# Shaping a nanobody against the helical face of a TetR-family domain

A tyrosine on one of the target's helices lies within reach of all three binding loops of the starting nanobody, surrounded by aromatic and aliphatic side chains and a nearby arginine. The target is a TetR family transcriptional regulator C-terminal domain-containing protein from an unclassified Curtobacterium, and the sequence may cover just one domain.

Target: SLASSADTSVDGADYYRSAYRRFRETIRAGLTADVRDGREPATMDPVRGAKQLLALYDGLRLQSLLTADTDVVDEFDRAATRMRRGWSEQYEQPTYWDIPIAPRT

Starting nanobody (VHH): QVQLQESGGGLVQPGGSLRLSCAASGRTRSTFGMGWFRQAPGKGREFVASIFLVMSLTDYTDSVKGRFTISRDNAKNTMYLQMNNLKPEDTATYYCARSTVPYIGRMEEDYDHWGQGTQVTVSS

Here is the predicted structure of the unmutated complex.
Amino acid sequence: SLASSADTSVDGADYYRSAYRRFRETIRAGLTADVRDGREPATMDPVRGAKQLLALYDGLRLQSLLTADTDVVDEFDRAATRMRRGWSEQYEQPTYWDIPIAPRT
Amino acid sequence: QVQLQESGGGLVQPGGSLRLSCAASGRTRSTFGMGWFRQAPGKGREFVASIFLVMSLTDYTDSVKGRFTISRDNAKNTMYLQMNNLKPEDTATYYCARSTVPYIGRMEEDYDHWGQGTQVTVSS
């Protein structure tokens, strides 16, 4: 697979860059159709959605390669479902992150 | 390890239908795509259809669009190829395959595990 391609020659890298671009475009086109057909709100940005869905997939894939405890398909379905529900809501920038690294007063 | 087993091939008349199954067993965590390829006697193996497991994105070669439908049953870890309106040129050995590449695979090189094949013959 891709991990065994230690030789990053121009030809090999061009193939994978092309395939990755095609993959992202496939996602974007699907989201555009979803907006057109009313399965996603008219205010959803298919370009942003595709970036976010692909980032989710890339992150989960990385975890599965490193930790052996990640079911990429299942975790993607769960997280993407929550993400898509949020696309009908107006974005509001949060005032803080709720990740407990240090106590907040 | 992944093991793939095709079934559902057979002899059918032109215009008929068949449903191929591909049961996957073993270690499937890194599987991101599954696909069908076919090989007619004296020819190379050609892409037929694929399903990318994330978002269930499907892809088909032009000659089967509208006639073939790829699908997956997550509960049974089984992929299907519904083949309708079969034509003599669909006659081939059909192989299922799985992919670990992070994109929708169309080439043989994108797939690293293959089944043994099931014969589909379309003849009157």

Every structure and every shift in binding below is computed by a model that judges predicted interfaces, and none is measured. Numbering runs sequentially along each chain, with no antibody scheme. Each step changes the nanobody's best design so far, the incumbent.

## Step 1: P102M

P102M in CDR3 is predicted to be harmless. The proline rests against target Y57 and R61, whereas methionine only grazes Y57. Binder Y103 gains contacts, including a hydrogen bond to target D58, while binder I104 loses target F23 and T26. These shifts may cancel out, and the incumbent stays.

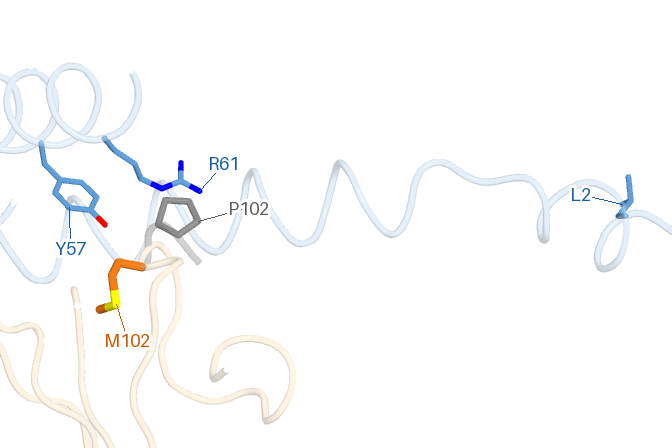
P102M near target Y57 and R61, with the old side chain gray, the new one orange and target residues blue. These views use one predicted model apiece and draw its polar contacts as dashes; a bond that most other predictions lack is treated as absent in the text.

## Step 2: L53Y, Y103W and D110N

With L53Y, Y103W and D110N, the design ranks about level and is not adopted. In the incumbent, CDR2's L53 brushes target V73, while in CDR3, Y103 lies against target Y16, A19 and F23, and D110 hydrogen-bonds to target Y15. The variant cannot be placed reliably, so its contacts are unknown.

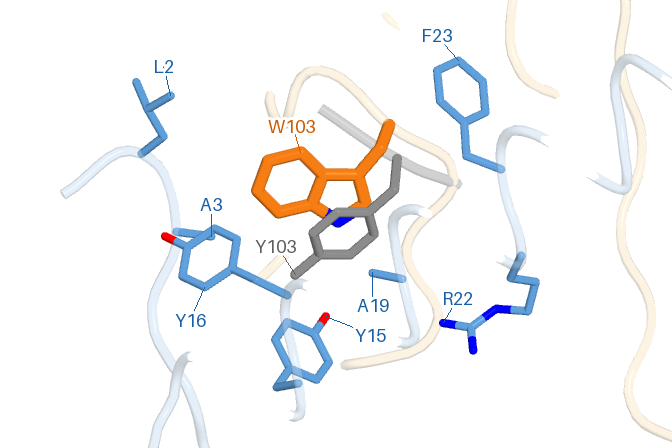
Y103W with target Y15, Y16, A19, R22 and F23.

## Step 3: V54L

V54L in CDR2 leaves predicted binding about the same. Valine sits against target Y57 and F76, and leucine keeps that hydrophobic character with one more carbon. The new pose is too uncertain to interpret, and valine stays.

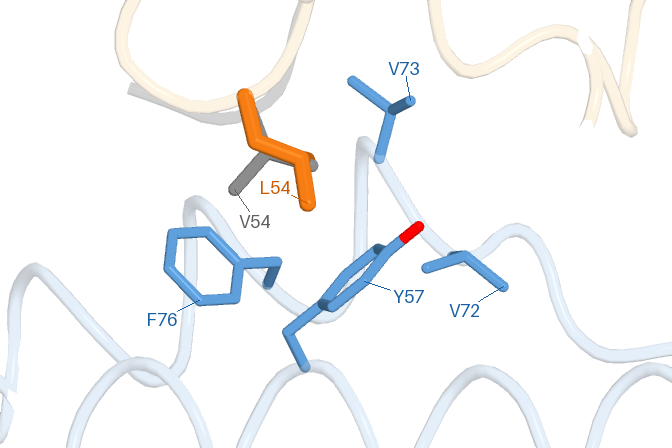
V54L with target Y57, V72, V73 and F76.

## Step 4: L57E, P102I and Y103N

Combining L57E, P102I and Y103N is predicted to be harmful. CDR2's L57 covers target F23 and I27, so glutamate would bring charge to a greasy patch, while asparagine removes the ring at binder position 103. Either could matter, but the variant has no dependable pose to check, and it is dropped.

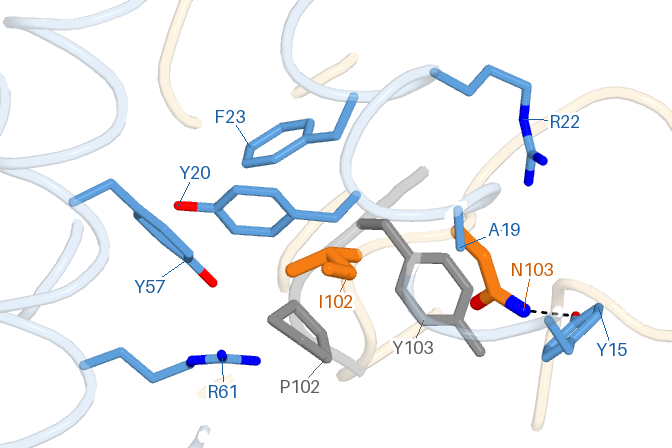
Y103N and P102I with target A19, Y20, F23, Y57 and R61.

## Step 5: F32Y and L57I

The design carrying F32Y and L57I is predicted to bind more tightly and becomes the incumbent. In CDR1, the ring at 32 keeps target V72 and trades R61 for Y57. Isoleucine at binder position 57 keeps target F23 and trades I27 for T26.

Binder L53 also settles against target V73, and the P102 backbone gains a hydrogen bond to target Y57, although binder Y103 and I104 give up some packing. These conservative changes may improve the overall fit, but their contributions cannot be separated.

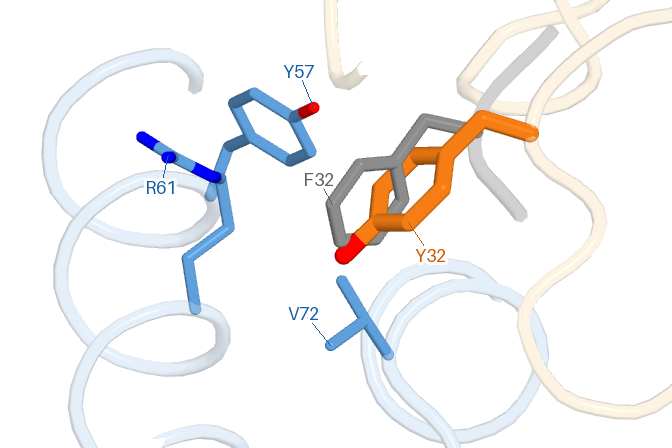
F32Y with target Y57, R61 and V72.

## Step 6: S30N, V101F and I104M

S30N, V101F and I104M together are predicted to bind much more tightly, and all three carry forward. In CDR3, V101 has no lasting contact, whereas phenylalanine reaches target Y15, Y16 and A19. M104 keeps isoleucine's contact with target F23, adds T26 and makes a backbone hydrogen bond to R22. Binder Y103 leaves target Y15 and gains Y20, F23 and Y57.

CDR1 position 30 makes no steady contact either way. Wider burial of the target's aromatic surface by CDR3 is therefore the likely explanation, though no single change is isolated.

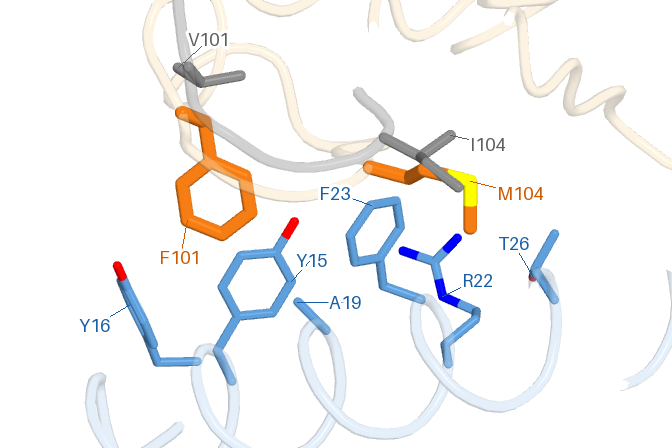
I104M and V101F with target Y15, Y16, A19, R22, F23 and T26.

## Step 7: R29T, F52V and P102L

R29T, F52V and P102L are jointly predicted to be harmless and are not kept. Threonine loses CDR1's glancing contacts around target A68. Valine in CDR2 holds target F23 but loses Y57. L102 trades target Y16 for packing against Y57 and retains the backbone hydrogen bond. New hydrogen bonds, from binder Y32 to target S64 and from binder R106's backbone to target Y15, may offset the lost packing.

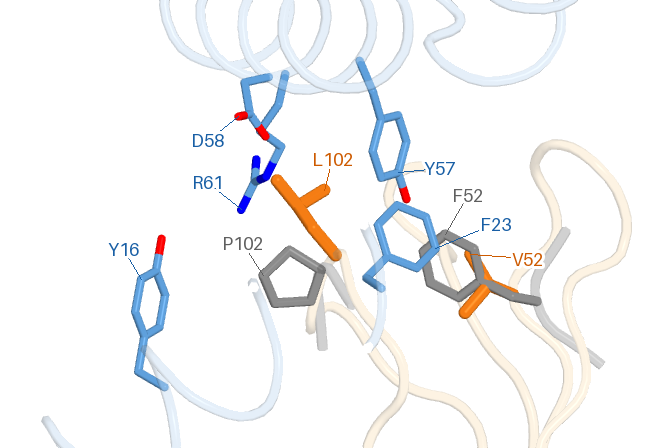
P102L and F52V with target Y16, F23, Y57 and R61.

## Step 8: R29P and M107E

R29P with M107E ranks lower and is discarded. Proline gives up the arginine's light contacts and restricts the CDR1 backbone. In CDR3, M107 lies against target Y15, which glutamate hardly reaches, and binder P102 loses target Y16. Since threonine at 29 is tolerated in step 7, the lost methionine packing or proline's rigidity seems a likelier cause than the missing arginine.

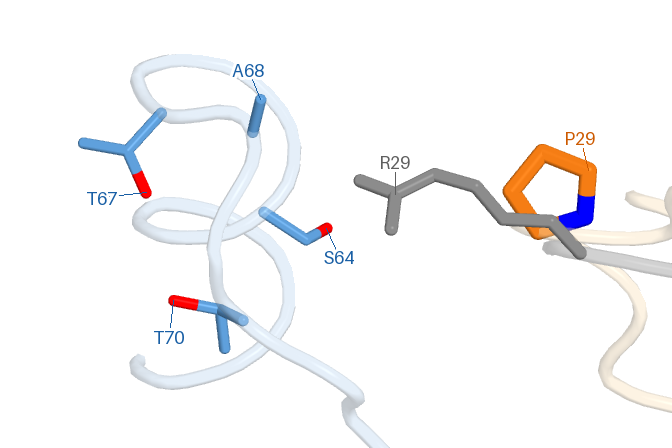
R29P near target S64, T67, A68 and T70.

## Step 9: R29K and Y32F

With R29K and Y32F, the design is less likely to bind, by the model, so the incumbent stands. Lysine only skims target A68. Phenylalanine touches target Y57, R61 and V72 just as tyrosine now does. Binder L53 loses target V73, but Y103 and R106 gain contacts, so the contacts offer no clear explanation.

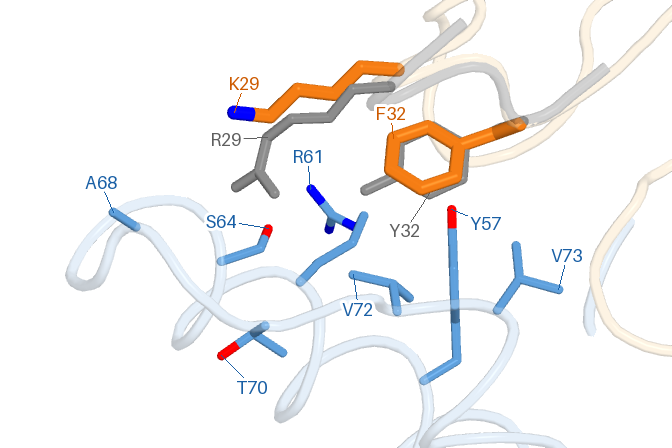
Y32F and R29K with target Y57, R61, A68 and V72.

## Step 10: D59E

D59E makes no real difference to predicted binding. This CDR2 aspartate has no steady partner, while the longer glutamate forms a salt bridge with target R22. Such a pair may gain little over contact with water, and the change is not kept.

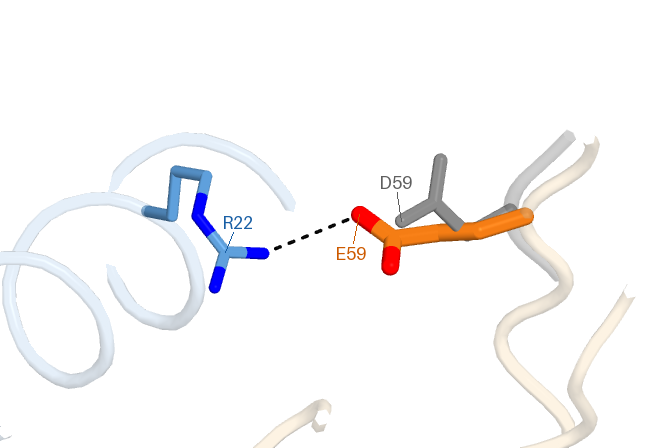
D59E with target R22.

## Step 11: V54W, M104K and R106T

V54W, M104K and R106T give a design that ranks far lower and is set aside. Tryptophan meets the same target Y57 and F76 as valine, with much more bulk. Lysine keeps target F23 but loses T26 and the backbone hydrogen bond to R22. Threonine loses a faint contact with target Y15. Crowding at 54 and charge on a hydrophobic patch at 104 are both plausible causes.

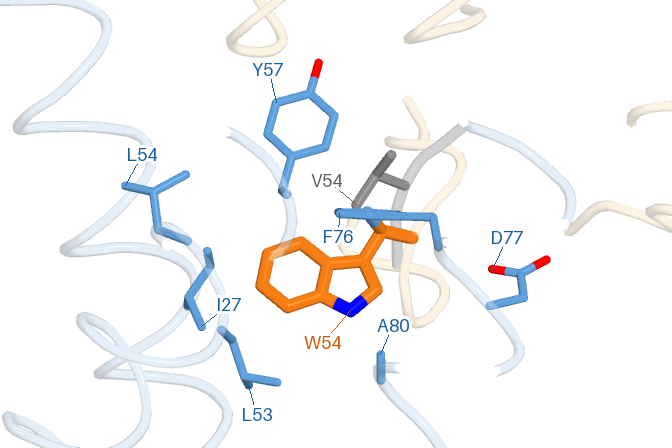
V54W with target I27, L53, Y57 and F76.

## Step 12: M55V and D59E

The M55V and D59E variant is predicted to bind more weakly and is dropped. CDR2's M55 spans target I27, L53 and F76, while valine reaches only F76. The binder's own L53 also loses target V73. E59 again pairs with target R22, and since that change is neutral alone, the shorter side chain at 55 is probably responsible.

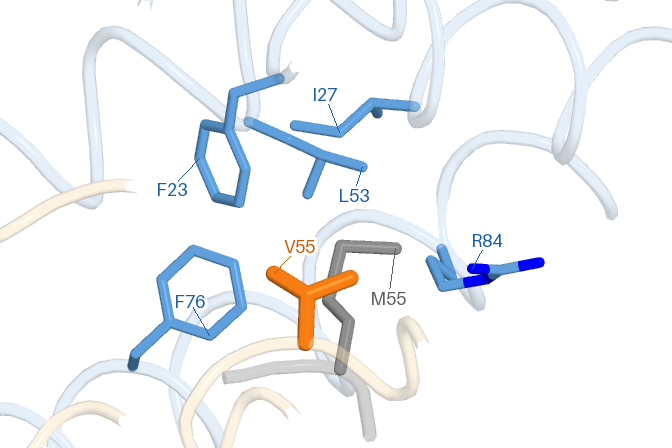
M55V with target I27, L53 and F76.

## Step 13: R29K and Y103V

R29K plus Y103V ranks lower and is not retained. Lysine gains a hydrogen bond to the backbone of target A68. Valine still touches target Y16, A19, Y20 and F23, but loses tyrosine's packing against Y57 and its hydrogen bonds to D58 and R61. Binder M104 also slips off target T26. The shorter reach at 103 is a reasonable suspect, although R29K appears in step 9's loss too.

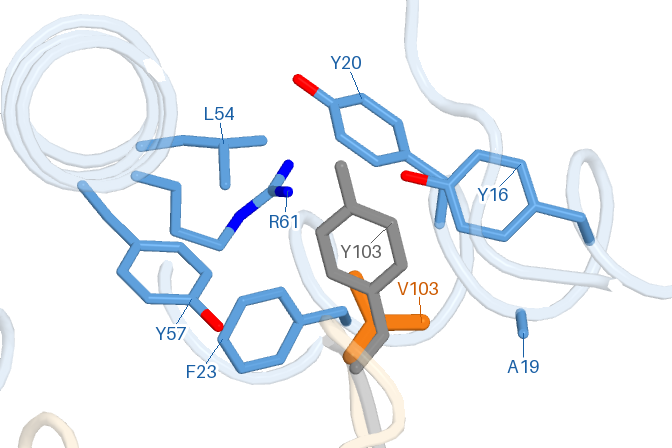
Y103V with target Y16, A19, Y20, F23, Y57 and R61.

## Step 14: Y103G

Y103G is predicted to be very harmful, so tyrosine stays. Glycine retains only faint contact with target A19 and F23. Its neighbors suffer too: F101 loses target Y15, P102 loses its hydrogen bond to target Y57 while gaining packing there, and M104 loses target F23. This isolated change suggests that the ring both fills the site and steadies CDR3.

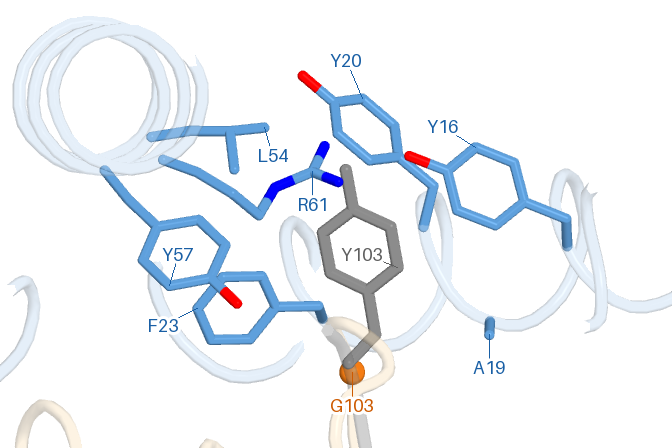
Y103G with target Y16, A19, Y20, F23, Y57 and R61.

## Step 15: I57Q and P102L

I57Q with P102L is predicted to weaken binding and is dropped. Glutamine keeps target T26 but leaves F23. Leucine keeps target R61 and the backbone hydrogen bond to Y57, but loses Y16. Binder Y32 and Y103 also lose packing, despite a new hydrogen bond from binder T100's backbone to target R61. Because P102L is tolerated in step 7, suspicion leans toward the polar glutamine.

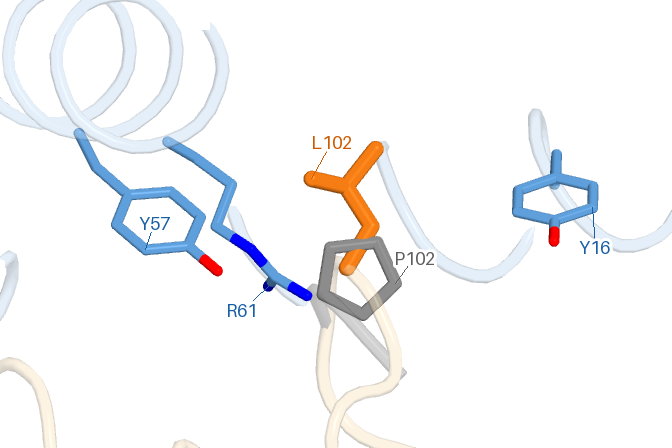
P102L with target Y16, Y57 and R61.

## Step 16: G105S

G105S in CDR3 is predicted to be helpful and joins the incumbent. Glycine only brushes target Y15, whereas serine hydrogen-bonds to it. That bond probably explains the gain, perhaps helped by a less flexible loop.

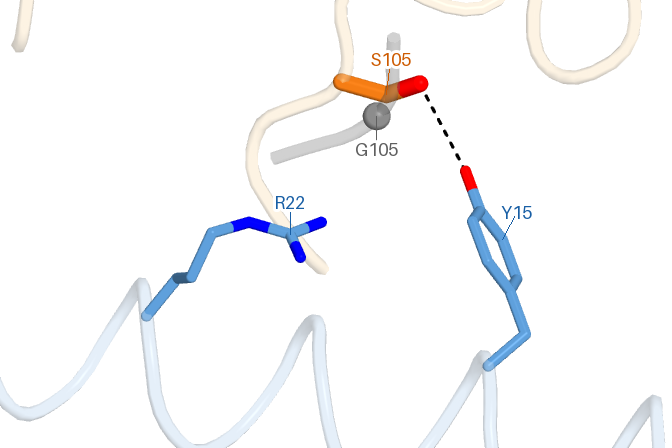
G105S with target Y15 and R22.

## Step 17: R29E, Y32F and F101S

R29E, Y32F and F101S make the design far less likely to bind, by the model, and are rejected. R29 now lies against target A68 and hydrogen-bonds to its backbone, and glutamate does neither. F32 loses target R61, and binder L53 loses target V73. Serine abandons all of F101's packing on target Y15, Y16 and A19. That loss plausibly mirrors step 6's gain, though the CDR1 changes may contribute.

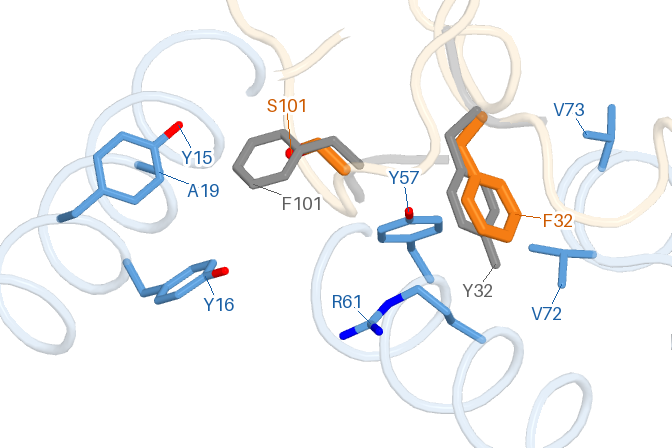
Y32F and F101S with target Y15, Y16, A19, Y57, R61 and V72.

## The resulting design

The best design comes from step 16 and carries S30N, F32Y, L57I, V101F, I104M and G105S. It ranks far higher than the start and has a confidently predicted interface, in which binder N30 also hydrogen-bonds to target S64.

Final nanobody: QVQLQESGGGLVQPGGSLRLSCAASGRTRNTYGMGWFRQAPGKGREFVASIFLVMSITDYTDSVKGRFTISRDNAKNTMYLQMNNLKPEDTATYYCARSTFPYMSRMEEDYDHWGQGTQVTVSS

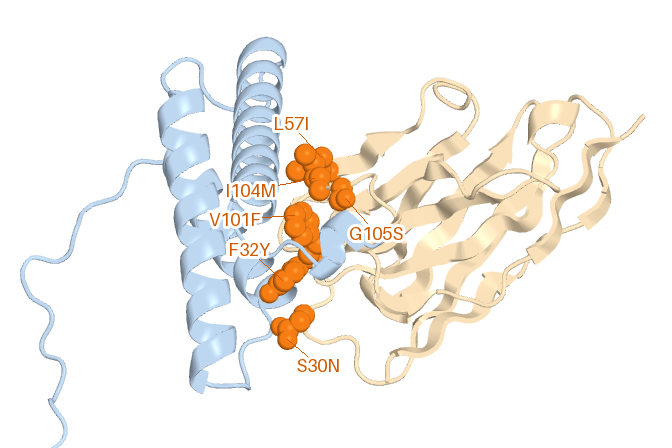
The whole final complex, with the target pale blue, the binder pale orange and side chains that differ from the start as orange spheres.

## What this target wants

The predictions favor broad hydrophobic coverage with a few well-placed hydrogen bonds. In CDR3, they favor a large aromatic at 103, where tyrosine spans target Y16, A19, Y20, F23 and Y57 and hydrogen-bonds to R61. Target Y15 takes packing from binder F101 and M107 and hydrogen bonds from S105 and D110. Methionine at binder 104 suits target F23 and T26, while 102 tolerates some other nonpolar residues.

In CDR2, the model favors methionine's reach at 55 toward target I27, L53 and F76, with modest aliphatic side chains at binder 54 and 57. In CDR1, it leans toward Y32 beside target Y57, R61 and V72.

The clearest things to avoid are shrinking binder residues 103 or 55. Combined changes also argue, less firmly, against a small residue at 101, great bulk at 54, and strongly polar or charged side chains at 57, 104 and 107. A salt bridge to target R22 brings no predicted gain by itself.